The target is a YlxR domain-containing protein from unclassified Chloroflexota.

Here is its sequence: MKHIPQRTCIACREVKPKRQLIRVVYSSATRIAEVDRSGRKPGRGAYLCSASSCWGKRLSKNRLEHVLRGRIGNENWADIVRSGAELTANVEERSLEVGDLE

Here is our starting nanobody, numbered sequentially along the chain: EVQLQASGGGLVQPGGSLRLSCAASGILSNMFLASWYRQAPGKQREVVATIIFEGNTNYQDSVEGRFTISRDMAKNTVYLQMNSLKPEDTAVYFCNAFSPRKKGGDYWGQGTQVTVSS

Folding the sequences together gives this model.
């Protein structure tokens, strides 16, 4: 039986295949968290759906800090939120283009 | 085209209050993230407060409890209520709005000077 790694989205708490989630990684050496598009950056990771609600209303800075075991500065937080919002918007636009244009 | 207009700065004594406003004059159908930044002379610009949609707020430690960010979605306006002002709050304050859509991006307002002096 093939193992499919799964993770829980920290925002909505749903369990999904790891490949369907966006990883945020934290480096204790630099004290910087960032979206990890490769999934291979070293550090502790947190996972979120590619849904805009999970990067907006449902996302808590305190929850992200707890999962990552690190404090996130306010500029770093703003950068993370921007990155997630861009990624989720691109996914939503692509789905709409396929459905609408075809 | 989206244009941001910041207002409400001025000269105030320590302990005083000011309310900054930042209105969008164009069509911005979904301001996802709005922020207030400030820059004091000789210092790097820093984020003071952020708001996601209508109520997920975060503040710089030095202003938490004294400043409140809010927005009126119907008016496309972001506010910063600044209470218990201190001389170290003296800076030019900038508003920022971010929309993640294809036609969105980062939008900045003109700065408004806040001076706290006795």
């Amino acid at each position: 039986m093939k193992h499919i790694p799964q993770r829980t989205c920290i925002a909505c708490r749903e369990v999904k295949p790891k490949r369907q989630l966006i990883r945020v990684v934290y480096s204790s050496a630099t004290r910087i968290a960032e979206v990890d598009r490769s999934g291979r950056k070293p550090g502790r990771g947190a996972y979120l759906c590619s849904a805009s609600s999970c990067w907006g209303k449902r996302l808590s800075k305190n929850r992200l800090e707890h999962v990552l075991r690190g404090r996130i500065g306010n500029e770093n937080w703003a950068d993370i939120v921007r990155s997630g919002a861009e990624l989720t918007a691109n996914v939503e636009e692509r789905s709409l283009e396929v459905g609408d244009l075809e | 085209e989206v244009q941001l207009q910041a207002s409400g700065g001025g000269l105030v004594q320590p302990g005083g209050s000011l309310r900054l406003s930042c209105a969008a004059s164009g069509i911005l159908s979904n301001m996802f993230l709005a922020s207030w930044y400030r820059q004091a002379p000789g210092k790097q610009r820093e984020v003071v407060a952020t708001i996601i949609f209508e109520g997920n707020t975060n503040y710089q430690d030095s202003v938490e409890g004294r400043f409140t960010i809010s927005r009126d979605m119907a008016k496309n306006t972001v506010y910063l209520q600044m209470n218990s002002l201190k001389p170290e709050d003296t800076a030019v304050y900038f508003c920022n709005a971010f929309s993640p859509r294809k036609k969105g991006g980062d939008y900045w307002g003109q700065g408004t000077q806040v001076t706290v002096s006795s």

Every structure and outcome we discuss is computed rather than measured.

## Step 1: Positions 32 and 59

We begin with phenylalanine 32 to valine and tyrosine 59 to tryptophan, and predicted binding trails that of the starting parent sequence. In CDR1, Phe32 nestles against the target's Trp55, Gly56, Val81 and Ala85, whereas valine only grazes Ala85. The new tryptophan reaches target Lys61, and the pose shifts. Losing the phenyl ring probably hurts, though the pair leaves that open.

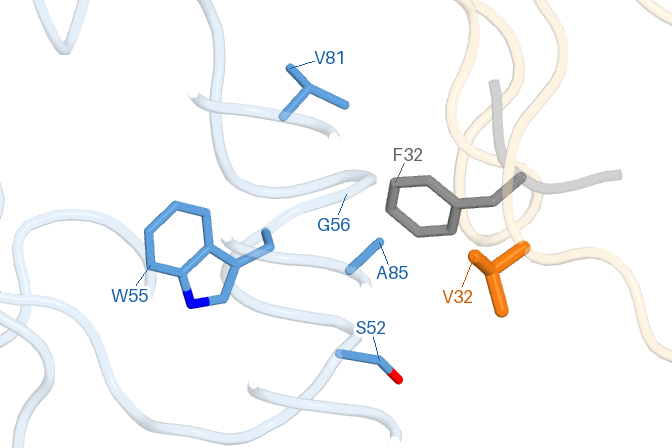
Phenylalanine 32 to valine, old side chain gray and new orange, with target Trp55, Gly56, Val81 and Ala85 in blue. Here and below, any dashes link polar atoms that lie close in one sampled model; the text counts only contacts that most of the models share.

## Step 2: Positions 33 and 59

When we introduce leucine 33 to asparagine and tyrosine 59 to serine, modelled binding is greatly weakened. In the parent sequence, Leu33 rests against the target's helical Ala78 and Arg82, while Tyr59 brushes target Asn74. The variant cannot be placed reliably, so a need for hydrophobic contact at 33 is only an inference.

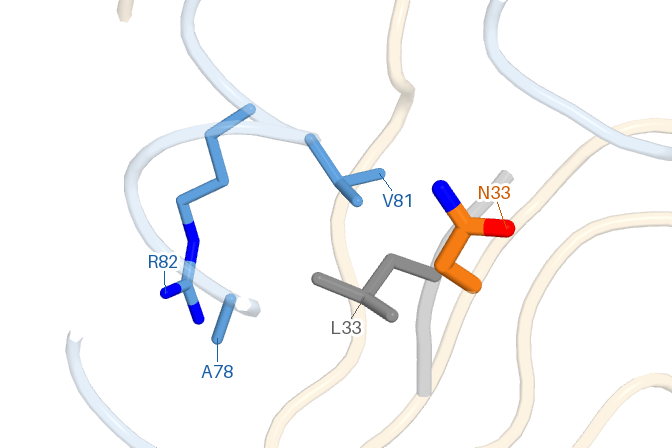
Leucine 33 to asparagine, overlaid on the parent pose near target Ala78, Val81 and Arg82.

## Step 3: Position 58

If we mutate asparagine 58 to serine, binding is predicted to go down. This CDR2 residue lies against target Lys61 and Trp77. Serine keeps the lysine contact but trades packing against the tryptophan for a hydrogen bond, and the binder's Leu33 changes partners. The shorter side chain may fill this site less well.

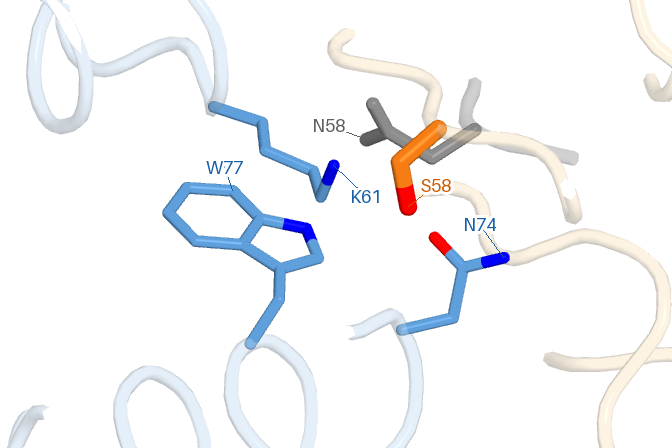
Asparagine 58 to serine, with target Lys61, Asn74 and Trp77.

## Step 4: Positions 34 and 102

With alanine 34 to serine and lysine 102 to glycine, binding is expected to be better, and this becomes the parent sequence. Neither new residue holds onto the target, and the lysine's contacts with target Glu93 disappear, so the local contacts don't explain the gain. It may be indirect: binder Tyr37 now hydrogen bonds to target Arg82, and binder Leu33 and Arg101 reach target Val81 and Ala89, respectively.

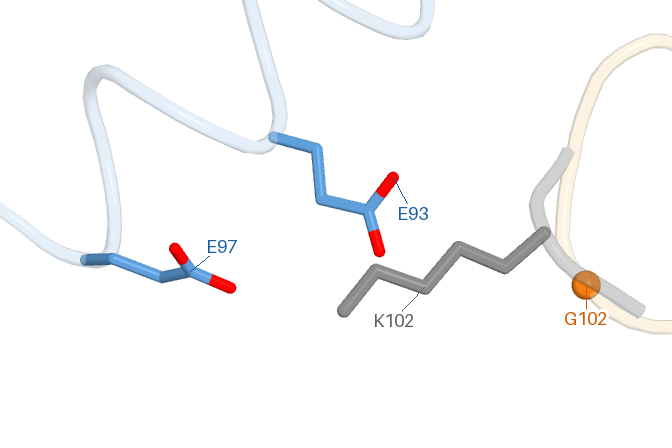
Lysine 102 to glycine, with target Glu93 and Glu97.

## Step 5: Positions 53 and 56

The variant with phenylalanine 53 to leucine and asparagine 56 to glycine is predicted to bind about as tightly as the parent sequence, which we keep. Phe53 has no lasting contact by now, and leucine only skims target Lys57. Glycine gives up hydrogen bonds to the target's loop backbone at Gly56 and Leu59, suggesting that these are dispensable.

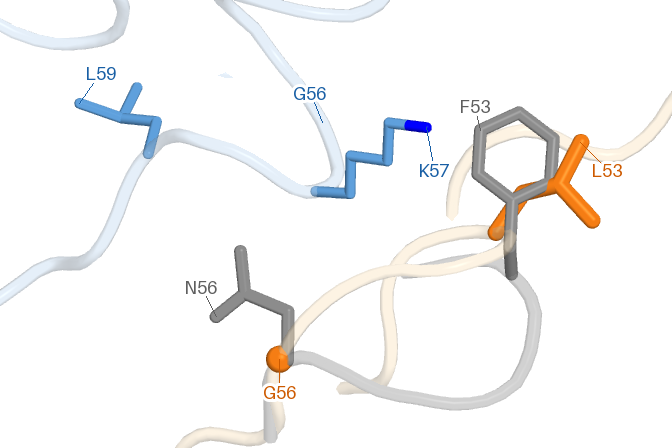
Asparagine 56 to glycine and phenylalanine 53 to leucine, with target Gly56, Lys57 and Leu59.

## Step 6: Positions 59 and 96

Introduced together, tyrosine 59 to tryptophan and asparagine 96 to histidine produce a large loss in computed binding. Tyr59 sits lightly against target Asn74, and Asn96 in CDR3 hydrogen bonds to target Arg82. A bulkier histidine might disrupt that bond, but we have no trustworthy structure and cannot separate the mutations.

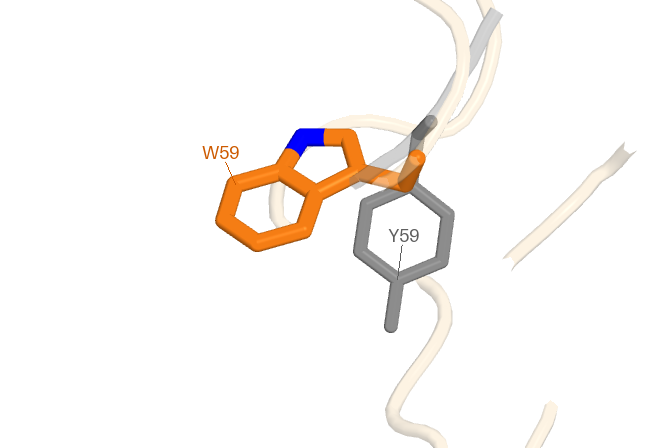
Tyrosine 59 to tryptophan, with no target residue near enough to draw.

## Step 7: Position 106

Predicted binding by the aspartate 106 to glutamine variant surpasses that of the parent sequence, so we carry it forward. Aspartate forms a salt bridge with target Arg82, whereas neutral glutamine simply lies against it. Binder Tyr37 switches its hydrogen bond from that arginine to target Glu75, and binder Asn96 also releases the arginine. Burying charges means stripping away water, so perhaps the salt bridge is worth less than this new arrangement.

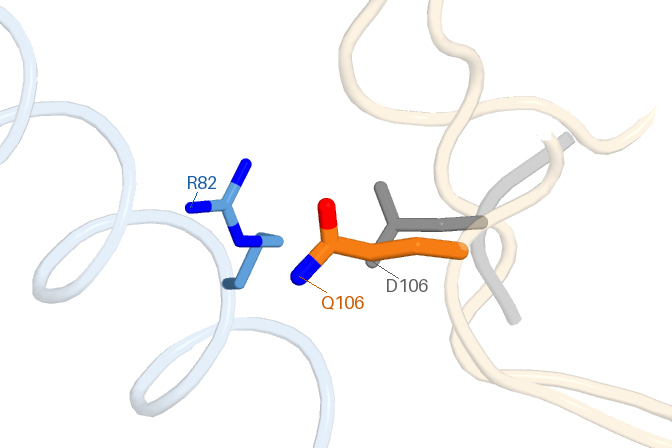
Aspartate 106 to glutamine, with target Arg82.

## Step 8: Position 32

When we introduce phenylalanine 32 to proline, modelled binding is sharply weakened. Proline retains contact with target Ala85 but loses Trp55, Gly56 and Val81. This single mutation echoes the valine result and suggests that the patch needs a large ring to span it, although proline may also strain the loop.

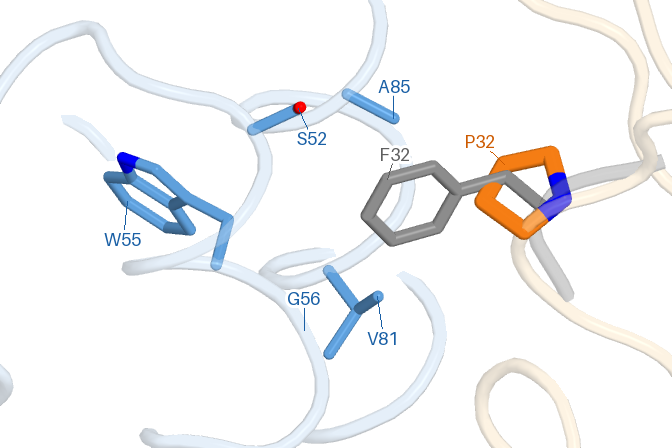
Phenylalanine 32 to proline, with target Trp55, Gly56, Val81 and Ala85.

## Step 9: Position 100

If we mutate proline 100 to tyrosine, binding is predicted to fall steeply. This compact CDR3 residue fits against the target's helix at Ala85, Glu86 and Ala89. Alanines allow a close approach, so tyrosine may be too bulky, or the loop may need proline's rigidity. No dependable pose emerges to tell us which.

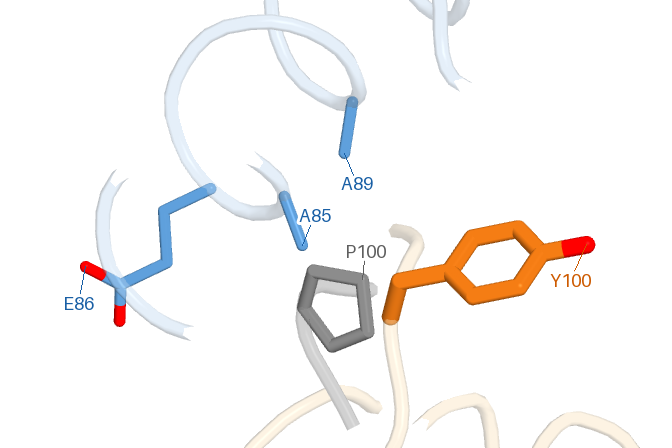
Proline 100 to tyrosine, overlaid on the parent pose near target Ala85, Glu86 and Ala89.

## Step 10: Positions 98 and 106

With phenylalanine 98 to glutamate and glutamine 106 to leucine, binding is expected to be far poorer. Both original residues lean on target Arg82, and Phe98 also covers target Glu86. The variant's placement is uncertain. Putting a negative charge beside Glu86 plausibly hurts, but leucine may contribute too.

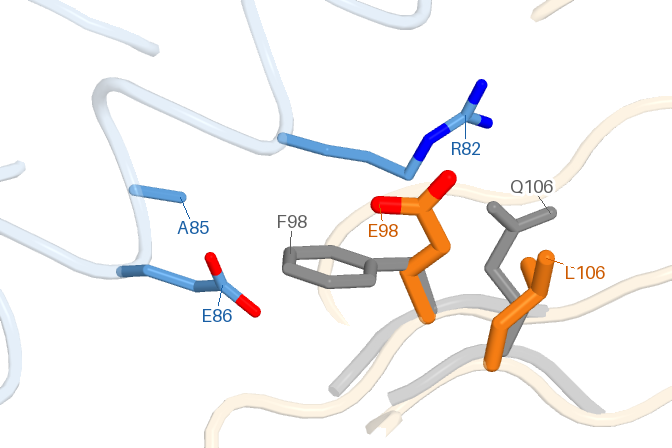
Phenylalanine 98 to glutamate and glutamine 106 to leucine, overlaid on the parent pose near target Arg82, Ala85 and Glu86.

## Step 11: Position 106

The glutamine 106 to tryptophan variant is predicted to bind much less tightly than the parent sequence. Glutamine lies alongside target Arg82, and although tryptophan often stacks well on arginine, here we get no convincing complex. Since aspartate and glutamine both fit, the indole may simply be too large.

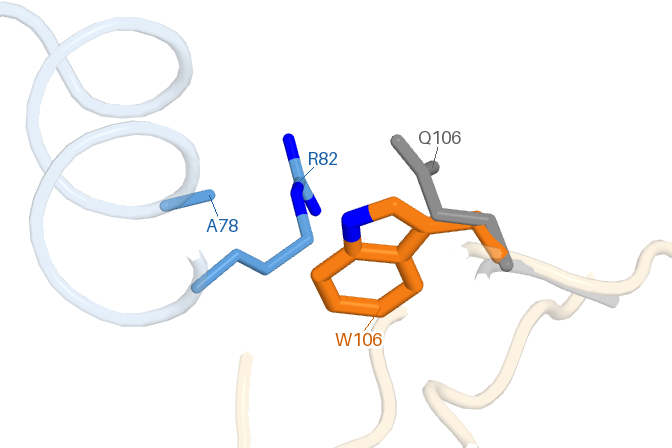
Glutamine 106 to tryptophan, overlaid on the parent pose near target Ala78 and Arg82.

## Step 12: Positions 32 and 59

Together, phenylalanine 32 to tyrosine and tyrosine 59 to histidine produce essentially no net change in computed binding, so the parent sequence stays. Tyr32 preserves packing against target Trp55, Val81 and Ala85, and adds hydrogen bonds to the target backbone at Ser52, Trp55 and Gly56. Histidine loses the backbone hydrogen bond that Tyr59 now makes to target Asn74. These effects may cancel, or both may be small.

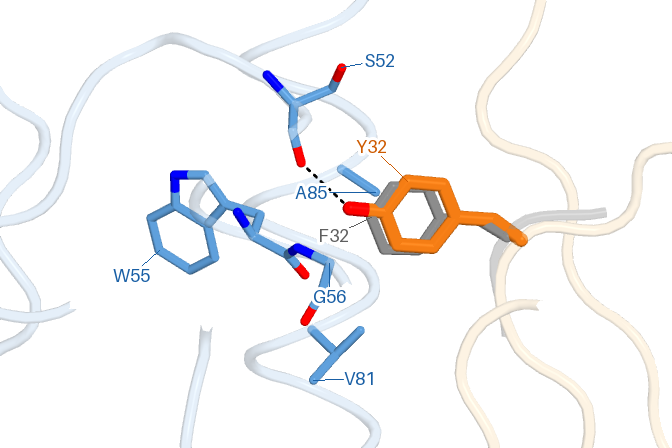
Phenylalanine 32 to tyrosine, with target Ser52, Trp55, Gly56, Val81 and Ala85.

## Step 13: Position 50

Predicted binding by the threonine 50 to valine variant resembles that of the parent sequence, and we retain threonine. A glancing contact with target Trp77 gives way to equally faint ones with Asn74 and Ala78. Binder Ile52 and Asn58 gain interactions with Trp77 while binder Tyr37 lets go of target Glu75, apparently an even trade.

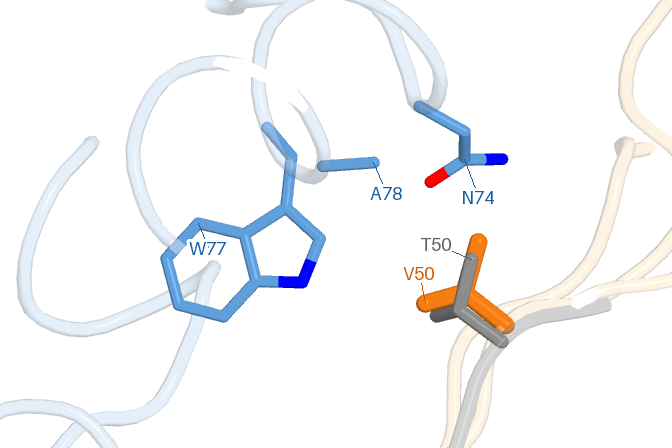
Threonine 50 to valine, with target Asn74, Trp77 and Ala78.

## Step 14: Position 102

When we introduce glycine 102 to aspartate, modelled binding is essentially unchanged, and glycine stays. Glycine just brushes target Glu93, and aspartate finds no consistent partner. This position seems to contribute little directly.

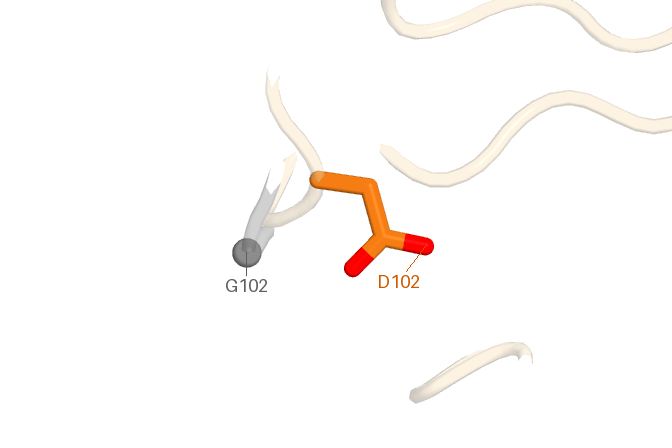
Glycine 102 to aspartate, with no target residue near enough to draw.

## Step 15: Positions 53 and 58

If we apply phenylalanine 53 to isoleucine and asparagine 58 to aspartate, binding is predicted to go up, giving us a new parent sequence. Position 53 has no persistent contact before or after. Asp58 keeps the packing against target Lys61 and Trp77, adding a salt bridge to that lysine and a hydrogen bond to target Asn74. Unlike serine, aspartate preserves asparagine's shape while supplying a complementary charge. That could explain the gain, though neither mutation is tested alone.

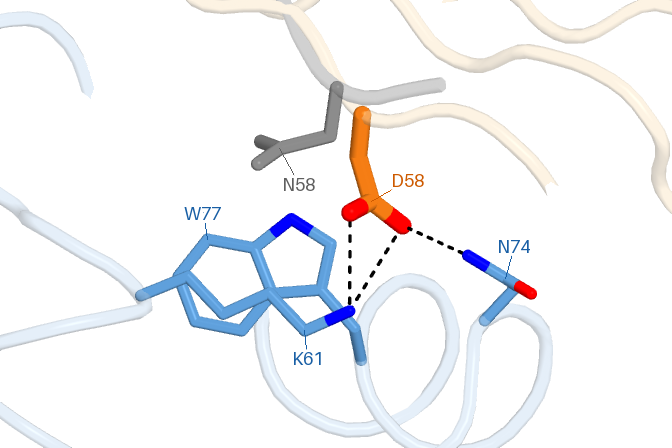
Asparagine 58 to aspartate, with target Lys61, Asn74 and Trp77.

## Step 16: Positions 33 and 59

With leucine 33 to tyrosine and tyrosine 59 to histidine, binding is expected to be far poorer. In the parent sequence, Leu33 meets target Val81, and Tyr59 makes its backbone hydrogen bond to target Asn74. The variant has no reliable pose. Because the same histidine is tolerated in step 12, we suspect crowding at 33.

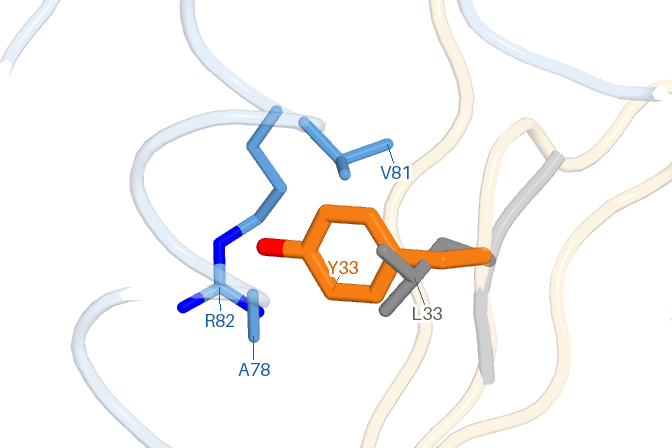
Leucine 33 to tyrosine, overlaid on the parent pose near target Ala78, Val81 and Arg82.

## What the predictions favor

Our best design comes from step 15 and is predicted to bind far better than the start. It carries alanine 34 to serine, phenylalanine 53 to isoleucine, asparagine 58 to aspartate, lysine 102 to glycine and aspartate 106 to glutamine.

Here is its sequence: EVQLQASGGGLVQPGGSLRLSCAASGILSNMFLSSWYRQAPGKQREVVATIIIEGNTDYQDSVEGRFTISRDMAKNTVYLQMNSLKPEDTAVYFCNAFSPRGKGGQYWGQGTQVTVSS

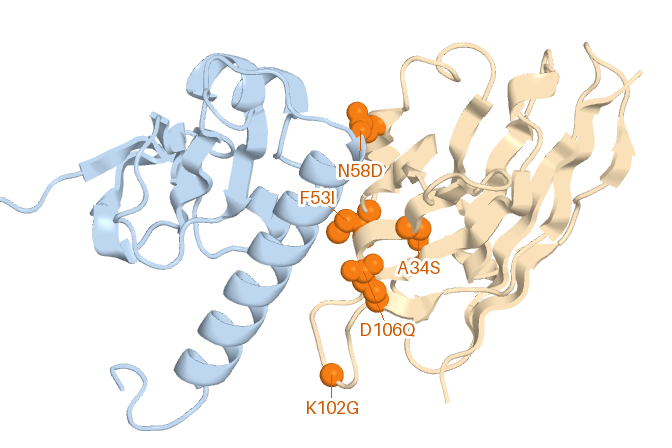
The final complex, with the target pale blue, the binder pale orange and side chains that differ from the start as orange spheres.

So what does this target want? The predictions favor an aromatic ring at binder position 32, spanning target Trp55, Val81 and Ala85. Along the target's helix, they favor compact proline at 100 and neutral glutamine at 106. Paired mutations also point, less firmly, to leucine at 33, phenylalanine at 98, and aspartate at 58 facing target Lys61. Binder positions 50, 53, 56 and 102 appear more forgiving.

The predictions argue against shrinking 32 or 58 and against large aromatics at 100 or 106. More tentatively, they discourage polar or bulky replacements at 33 and a negative charge at 98.